# Mutating a minibinder against a phage SWIM-type domain

A methionine juts from a helix of the target, a SWIM-type domain-containing protein from an uncultured Caudovirales phage. The starting design, a 90-residue minibinder, gathers several side chains around it and lays its fifth helix across the neighbouring surface.

Target sequence, possibly one domain of the protein: MKGAPSMPDWRTLQLFLENDGVHEVEADSEDYQKMRCTCPMYKSGRRCKHMRYVRKRLEENGGTYSIQIPSEVADDVVVSAMKDPAVFRQFIIDHAKIEVIE

Starting binder sequence: SSEIKKLEKALKELMSESDLELFRNFLKEHLPEKDQEKVMKIMIKFLRDGMSIEEAEREIQKVVKNIEILHRINFFAQYIALKRKRAAQQ

Predicted starting complex, target first:
Amino acid sequence: MKGAPSMPDWRTLQLFLENDGVHEVEADSEDYQKMRCTCPMYKSGRRCKHMRYVRKRLEENGGTYSIQIPSEVADDVVVSAMKDPAVFRQFIIDHAKIEVIE
Amino acid sequence: SSEIKKLEKALKELMSESDLELFRNFLKEHLPEKDQEKVMKIMIKFLRDGMSIEEAEREIQKVVKNIEILHRINFFAQYIALKRKRAAQQ
Repeated sequence: MKGAPSMPDWRTLQLFLENDGVHEVEADSEDYQKMRCTCPMYKSGRRCKHMRYVRKRLEENGGTYSIQIPSEVADDVVVSAMKDPAVFRQFIIDHAKIEVIE
Repeated sequence: SSEIKKLEKALKELMSESDLELFRNFLKEHLPEKDQEKVMKIMIKFLRDGMSIEEAEREIQKVVKNIEILHRINFFAQYIALKRKRAAQQ
């Protein structure tokens, strides 16, 4: 057992495409109310539109942020992702829908 | 318990034996027995009884608080649903 956790275990919820590249909103795996974004506005301590988008969708969906899987997921990928969280995490990064918000 | 065995029997009619073993092992690794039962019931409602994936996820969230575990269950549920849809189109 690990000692008392002192830092979040960040997991990807949503990717966003902006002019300066791709940014992501992440949540702690044990407490999804702990969120962060990789974009410059959030890093500078300001409220960012990506966080507002994700929080709004969480509220609209009753506190969940669903993932979608592609129709052609290989069986061995699913087996691996169910057995190994690192594989699942990479699958989310590779297949997450990238949003463009104004 | 006898409730889990009953639920496993119902799930055997909805997915392959290898898929059921994968799902059961995942639930055993991450959830206490009472929560395993609740998730299995929701899975049956989703796969057999027409519950939507969105509704299933909300119901599972009431049981499973860890977001990554929730997402992996939802991921598996969607995978099984896709396999069942393809089989029905044959």

All structures and changes in binding here come from computer prediction, with nothing measured at the bench. Each trial makes one mutation in the current lead, which at first is the starting design.

## Trial 1: L to S at position 22

The binder's L22, in helix 2, rests against the target's V79, M82 and K83. With serine there, predicted binding is sharply reduced, and the mutation is dropped. The variant cannot be placed on the target with confidence. A small hydroxyl side chain probably leaves this greasy patch uncovered.

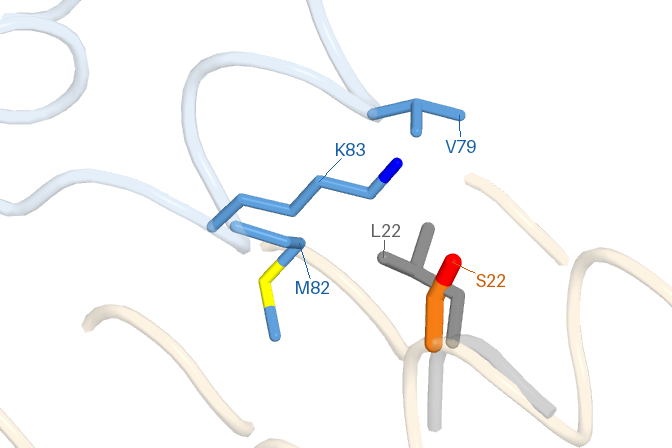
L to S at binder position 22 beside the target's V79, M82 and K83, with the old side chain gray, the new one orange and target residues blue. The close-ups each come from a single predicted structure, whose polar contacts are dashed; only those that persist from model to model count as bonds in the text.

## Trial 2: E to L at position 68

In binder helix 5, E68 lies against the target's R11 and forms salt bridges with R11 and R89. The leucine variant comes out far behind in the prediction and is set aside. It has no reliable modelled position, likely because leucine offers the arginines no opposite charge.

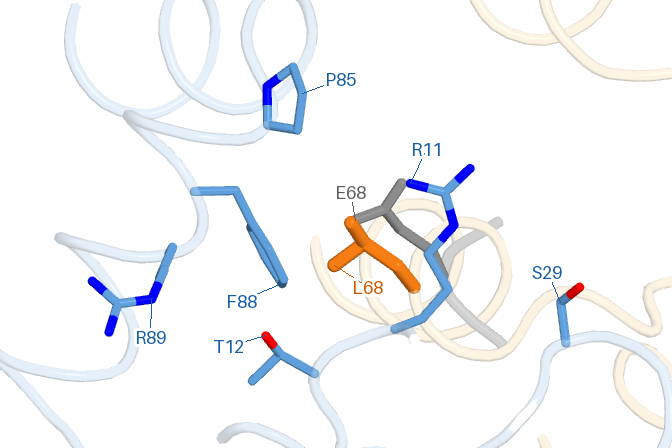
E to L at binder position 68, with the target's R11, F88 and R89 among the residues drawn.

## Trial 3: R to H at position 58

R58, in binder helix 4, only grazes the target's N61. Histidine reduces predicted binding, so arginine stays. The new ring brushes the target's N61 and G62, and such faint contacts do not explain the loss.

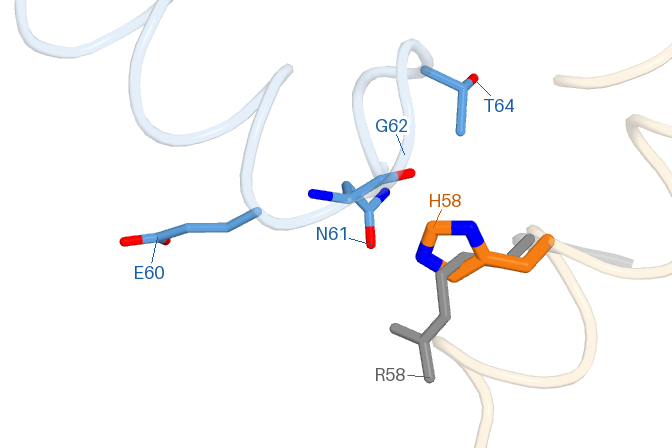
R to H at binder position 58, near the target's E60, N61, G62 and T64.

## Trial 4: Y to H at position 79

The binder's Y79, in helix 5, hydrogen-bonds to the target's D75 and leans on D75 and V78. Predicted binding is improved with histidine, and this variant becomes the current lead.

H79 keeps those contacts while its neighbours shift. Binder K83 gains a salt bridge to target D75, binder F75 trades target M82 for V73, and binder L82 meets target E72. Binder Q78 loses its contacts with target I67 and I69. The smaller ring may let the helix settle more comfortably while still bonding to the aspartate.

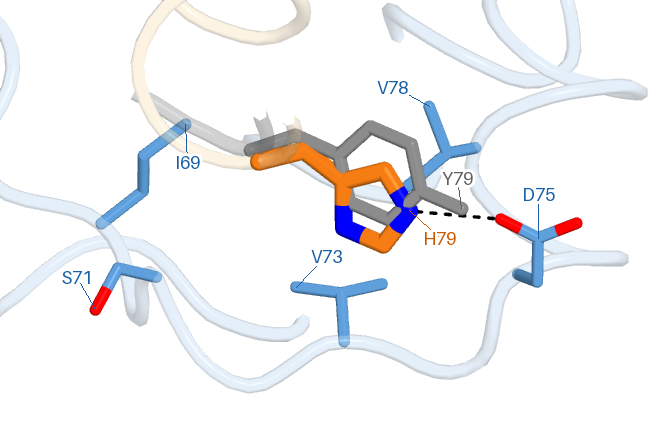
Y to H at binder position 79, with the target's S71, V73, D75 and V78 nearby.

## Trial 5: R to Q at position 72

R72, in binder helix 5, hydrogen-bonds to the backbone of the target's A81 and M82 and touches M82, P85 and F88. Glutamine comes out ahead in the prediction and is carried forward.

Q72 retains the A81 bond and the contacts with M82 and F88, while binder F75 loses touch with A81. Fewer contacts need not be a drawback: a neutral amide can plausibly bond to the backbone without bringing a charge onto a largely nonpolar surface.

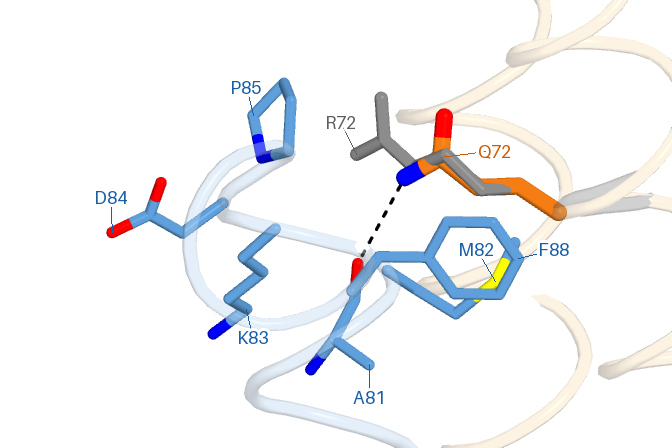
R to Q at binder position 72, beside the target's A81, M82, P85 and F88.

## Trial 6: L to N at position 82

Farther along helix 5, the binder's L82 lies against the target's E72. Asparagine reduces predicted binding, and the current lead stands.

N82 moves to target S71 and hydrogen-bonds to its backbone. Binder F75 regains target A81 and M82, but binder D19 comes close to the like-charged target D75. The new bond perhaps fails to make up for that repulsion and the loss of leucine's nonpolar surface.

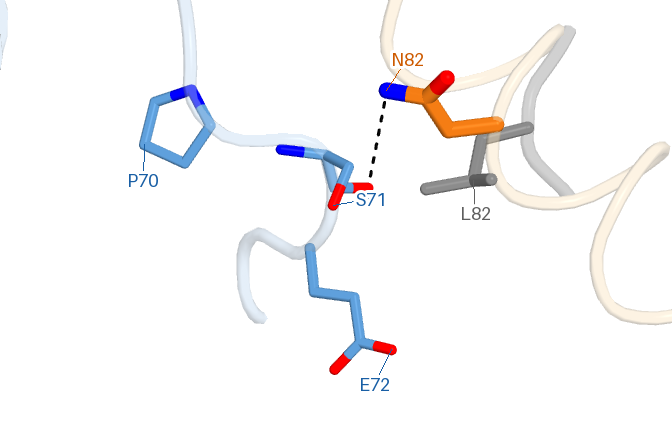
L to N at binder position 82, next to the target's P70, S71 and E72.

## Trial 7: L to K at position 22

This mutation replaces the binder leucine that covers the target's V79, M82 and K83. The prediction puts lysine far behind, so leucine remains. No dependable bound arrangement emerges. Lysine has the length serine lacks, but its charge would sit near target K83, and together the two results suggest a need for nonpolar bulk.

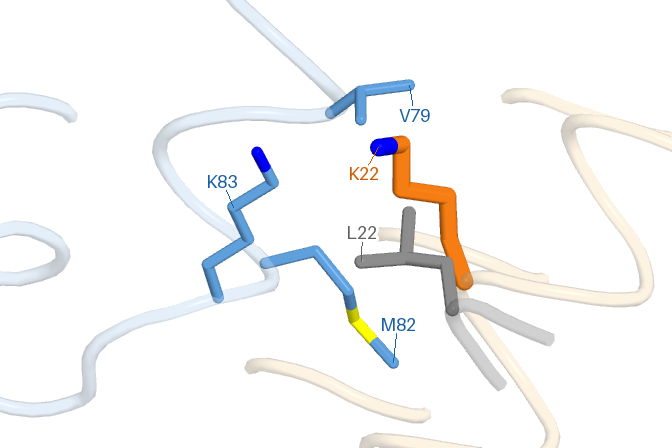
L to K at binder position 22, facing the target's V79, M82 and K83.

## Trial 8: Q to K at position 72

The binder's Q72 bonds to the backbone of the target's A81 and touches M82 and F88. Predicted binding falls steeply with lysine, and glutamine is kept.

K72 still touches M82 and F88, but its backbone bond moves to M82. Binder E68 loses its salt bridge to target R89 and nears target D9, binder D19 nears target D75, and binder L22 loses target K83. Binder E57 gains a bond to target T64. Both arginine and lysine trail glutamine, which suggests that positive charge suits this spot poorly.

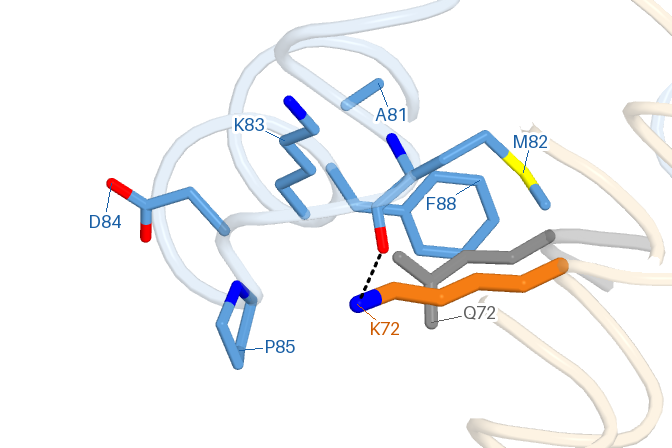
Q to K at binder position 72, near the target's A81, M82, P85 and F88.

## Trial 9: N to D at position 66

N66, in the binder loop before helix 5, hydrogen-bonds to the target's E30. Aspartate comes out far behind in the prediction and is not retained. The bond disappears, and D66 only skims target S29. Swapping the amide for a carboxylate removes a hydrogen-bond donor and probably repels E30.

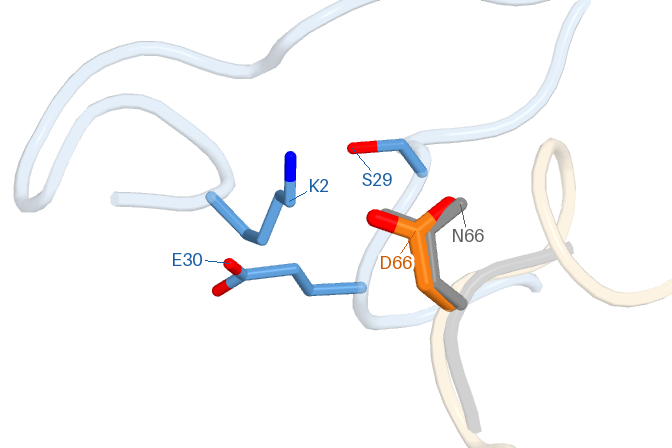
N to D at binder position 66, with the target's K2, S29 and E30.

## Trial 10: L to D at position 82

The binder's L82 sits against the target's E72. With aspartate, predicted binding is greatly reduced, leaving the current lead in place. How this variant would dock is uncertain. Like asparagine, aspartate gives up nonpolar surface, and its negative charge beside E72 may explain the larger loss.

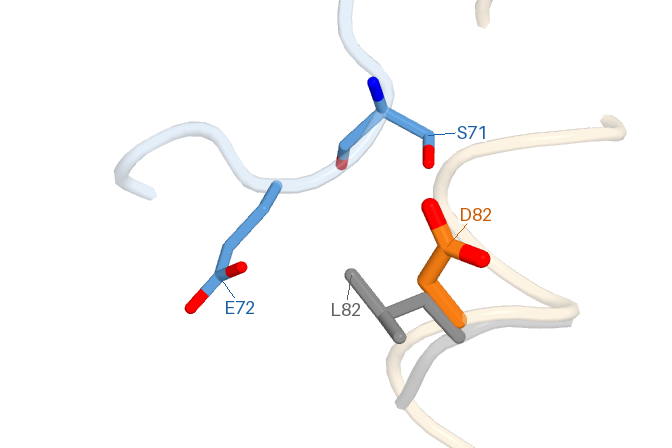
L to D at binder position 82, overlaid on the earlier design's pose beside the target's S71 and E72.

## Trial 11: I to P at position 67

At the start of helix 5, the binder's I67 makes a backbone-to-backbone hydrogen bond with the target's S29 and contacts S29 and Y32. Proline brings a large drop in predicted binding and is discarded. P67 touches the same residues, but the bond is gone. Proline has no backbone NH to donate, which is the likely cause.

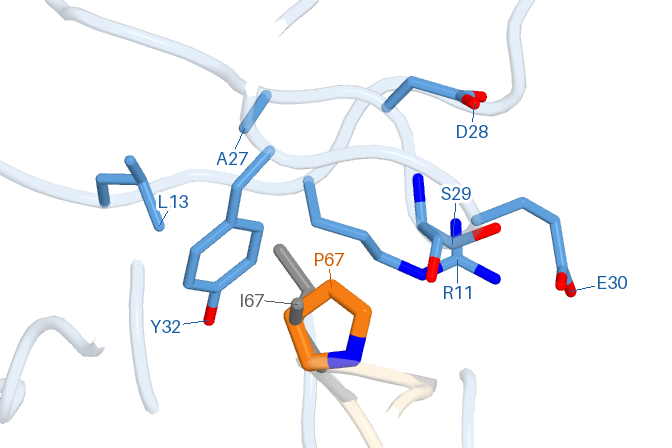
I to P at binder position 67, with the target's D28, S29, E30 and Y32 among its surroundings.

## Trial 12: Q to Y at position 61

Q61, in binder helix 4, bonds to the backbone of the target's G63 and touches T64. Tyrosine improves predicted binding, making this the current lead.

Y61 gives up the G63 bond, keeps T64 and reaches the target's Y32, while binder E57 gains a hydrogen bond to T64. The broad aromatic ring probably covers these loop residues better than a flexible amide does.

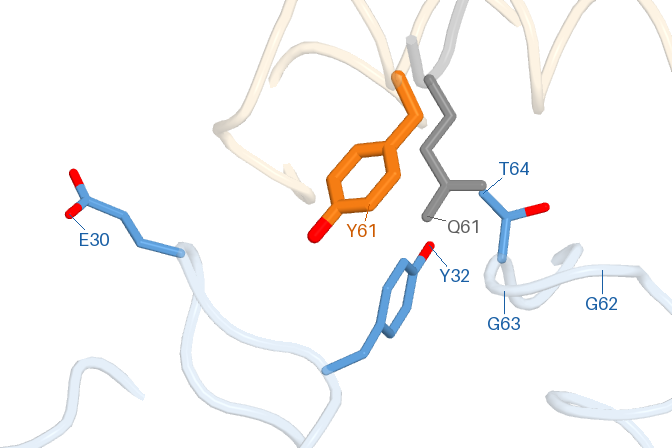
Q to Y at binder position 61, near the target's Y32, G63 and T64.

## Trial 13: K to Q at position 65

The binder's loop residue K65 has only glancing contact with the target's S29 and E30. Predicted binding is essentially unchanged with glutamine, so lysine stays. Q65 is just as peripheral, suggesting that the charge here contributes little.

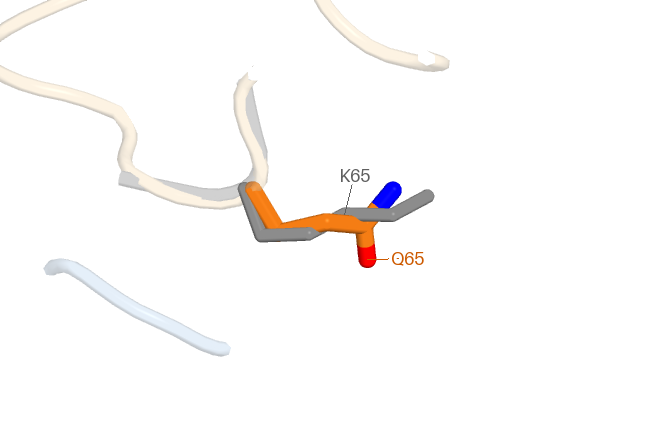
K to Q at binder position 65, with no target residue close enough to be drawn.

## Trial 14: Y to K at position 61

The binder's Y61 lies against the target's Y32 and T64. Lysine comes out far behind in the prediction, and tyrosine is retained.

K61 touches both residues and also G63. Binder N66 bonds to target E30 and binder E68 meets target F88, but binder E57 loses its T64 bond and binder H79 loses target S71 and V73. Reaching Y32 is apparently not enough, and the flat, uncharged ring seems to matter.

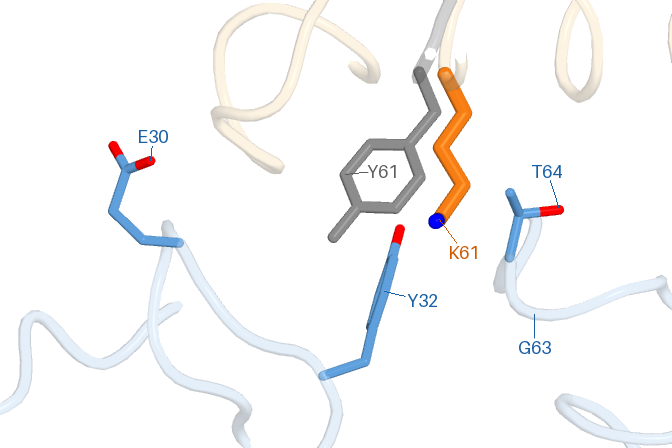
Y to K at binder position 61, beside the target's E30, Y32, G63 and T64.

## Trial 15: K to R at position 83

In helix 5, the binder's K83 forms a salt bridge with the target's D75. Arginine comes out about level in the prediction and is not carried forward. R83 keeps the bridge, though binder H79 loses contact with target V73. Either positive side chain appears to serve.

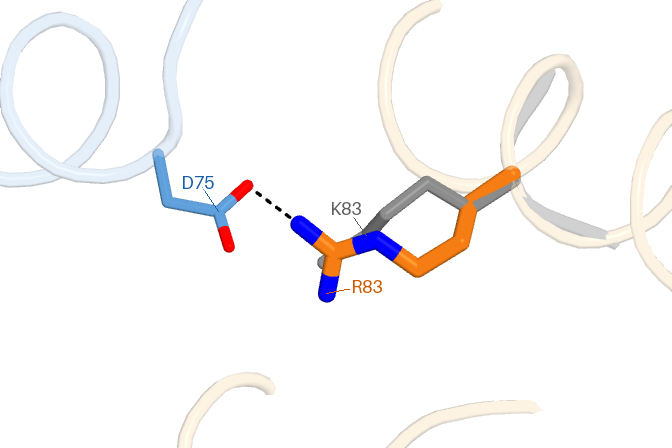
K to R at binder position 83, opposite the target's D75.

## Trial 16: N to L at position 66

In the current lead, the binder's N66 only brushes the target's S29 and E30. Predicted binding is heavily reduced with leucine, so asparagine stays. The variant finds no trustworthy placement, which such light contacts do not explain. Since aspartate also fares badly, a small neutral amide may be what lets this loop sit beside E30.

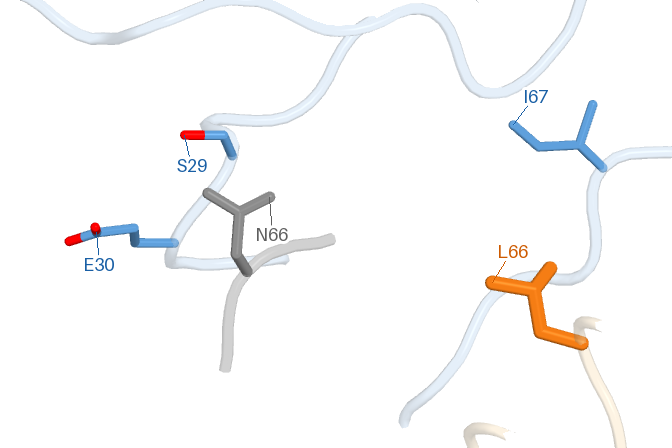
N to L at binder position 66, overlaid on the earlier design's pose with the target's S29, E30 and I67.

## The resulting design

The best design overall comes from trial 12 and carries Q to Y at position 61, R to Q at position 72 and Y to H at position 79. It comes out far ahead of the start in the prediction, and its interface is modelled with confidence.

Final binder sequence: SSEIKKLEKALKELMSESDLELFRNFLKEHLPEKDQEKVMKIMIKFLRDGMSIEEAEREIYKVVKNIEILHQINFFAQHIALKRKRAAQQ

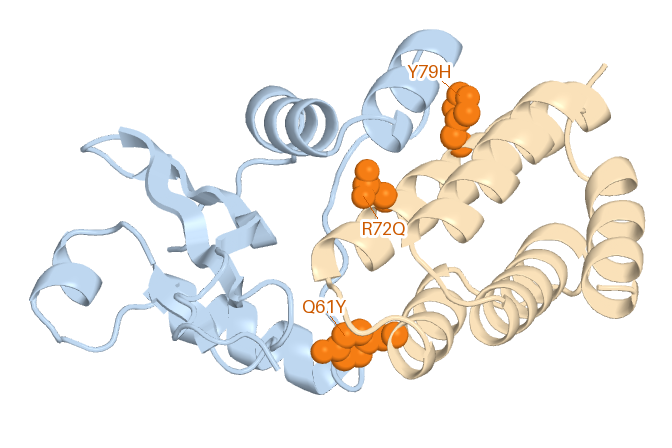
The whole final complex, with the target pale blue, the binder pale orange and side chains that differ from the start as orange spheres.

## What this target wants from a binder

The predictions favor nonpolar cover around the target's M82, with leucine at binder position 22. Binder F26 and F76 also touch M82, and binder F75 fits among the target's I69, V73, V78, A81, F88 and F91, though these phenylalanines go untested.

They also favor matched charges: glutamate at binder position 68 for the target's R11 and R89, and lysine or arginine at position 83 for the target's D75. Hydrogen bonds are best supplied by histidine at position 79, neutral glutamine at 72 and a free backbone NH at 67. Tyrosine at binder position 61 suits the target's Y32 and T64, while arginine at 58, asparagine at 66 and leucine at 82 are worth keeping.

In the binder, the predictions argue against polar or charged replacements at 22 and 82, positive charge at 72, lysine at 61, histidine at 58, aspartate or leucine at 66, proline at 67 and leucine at 68.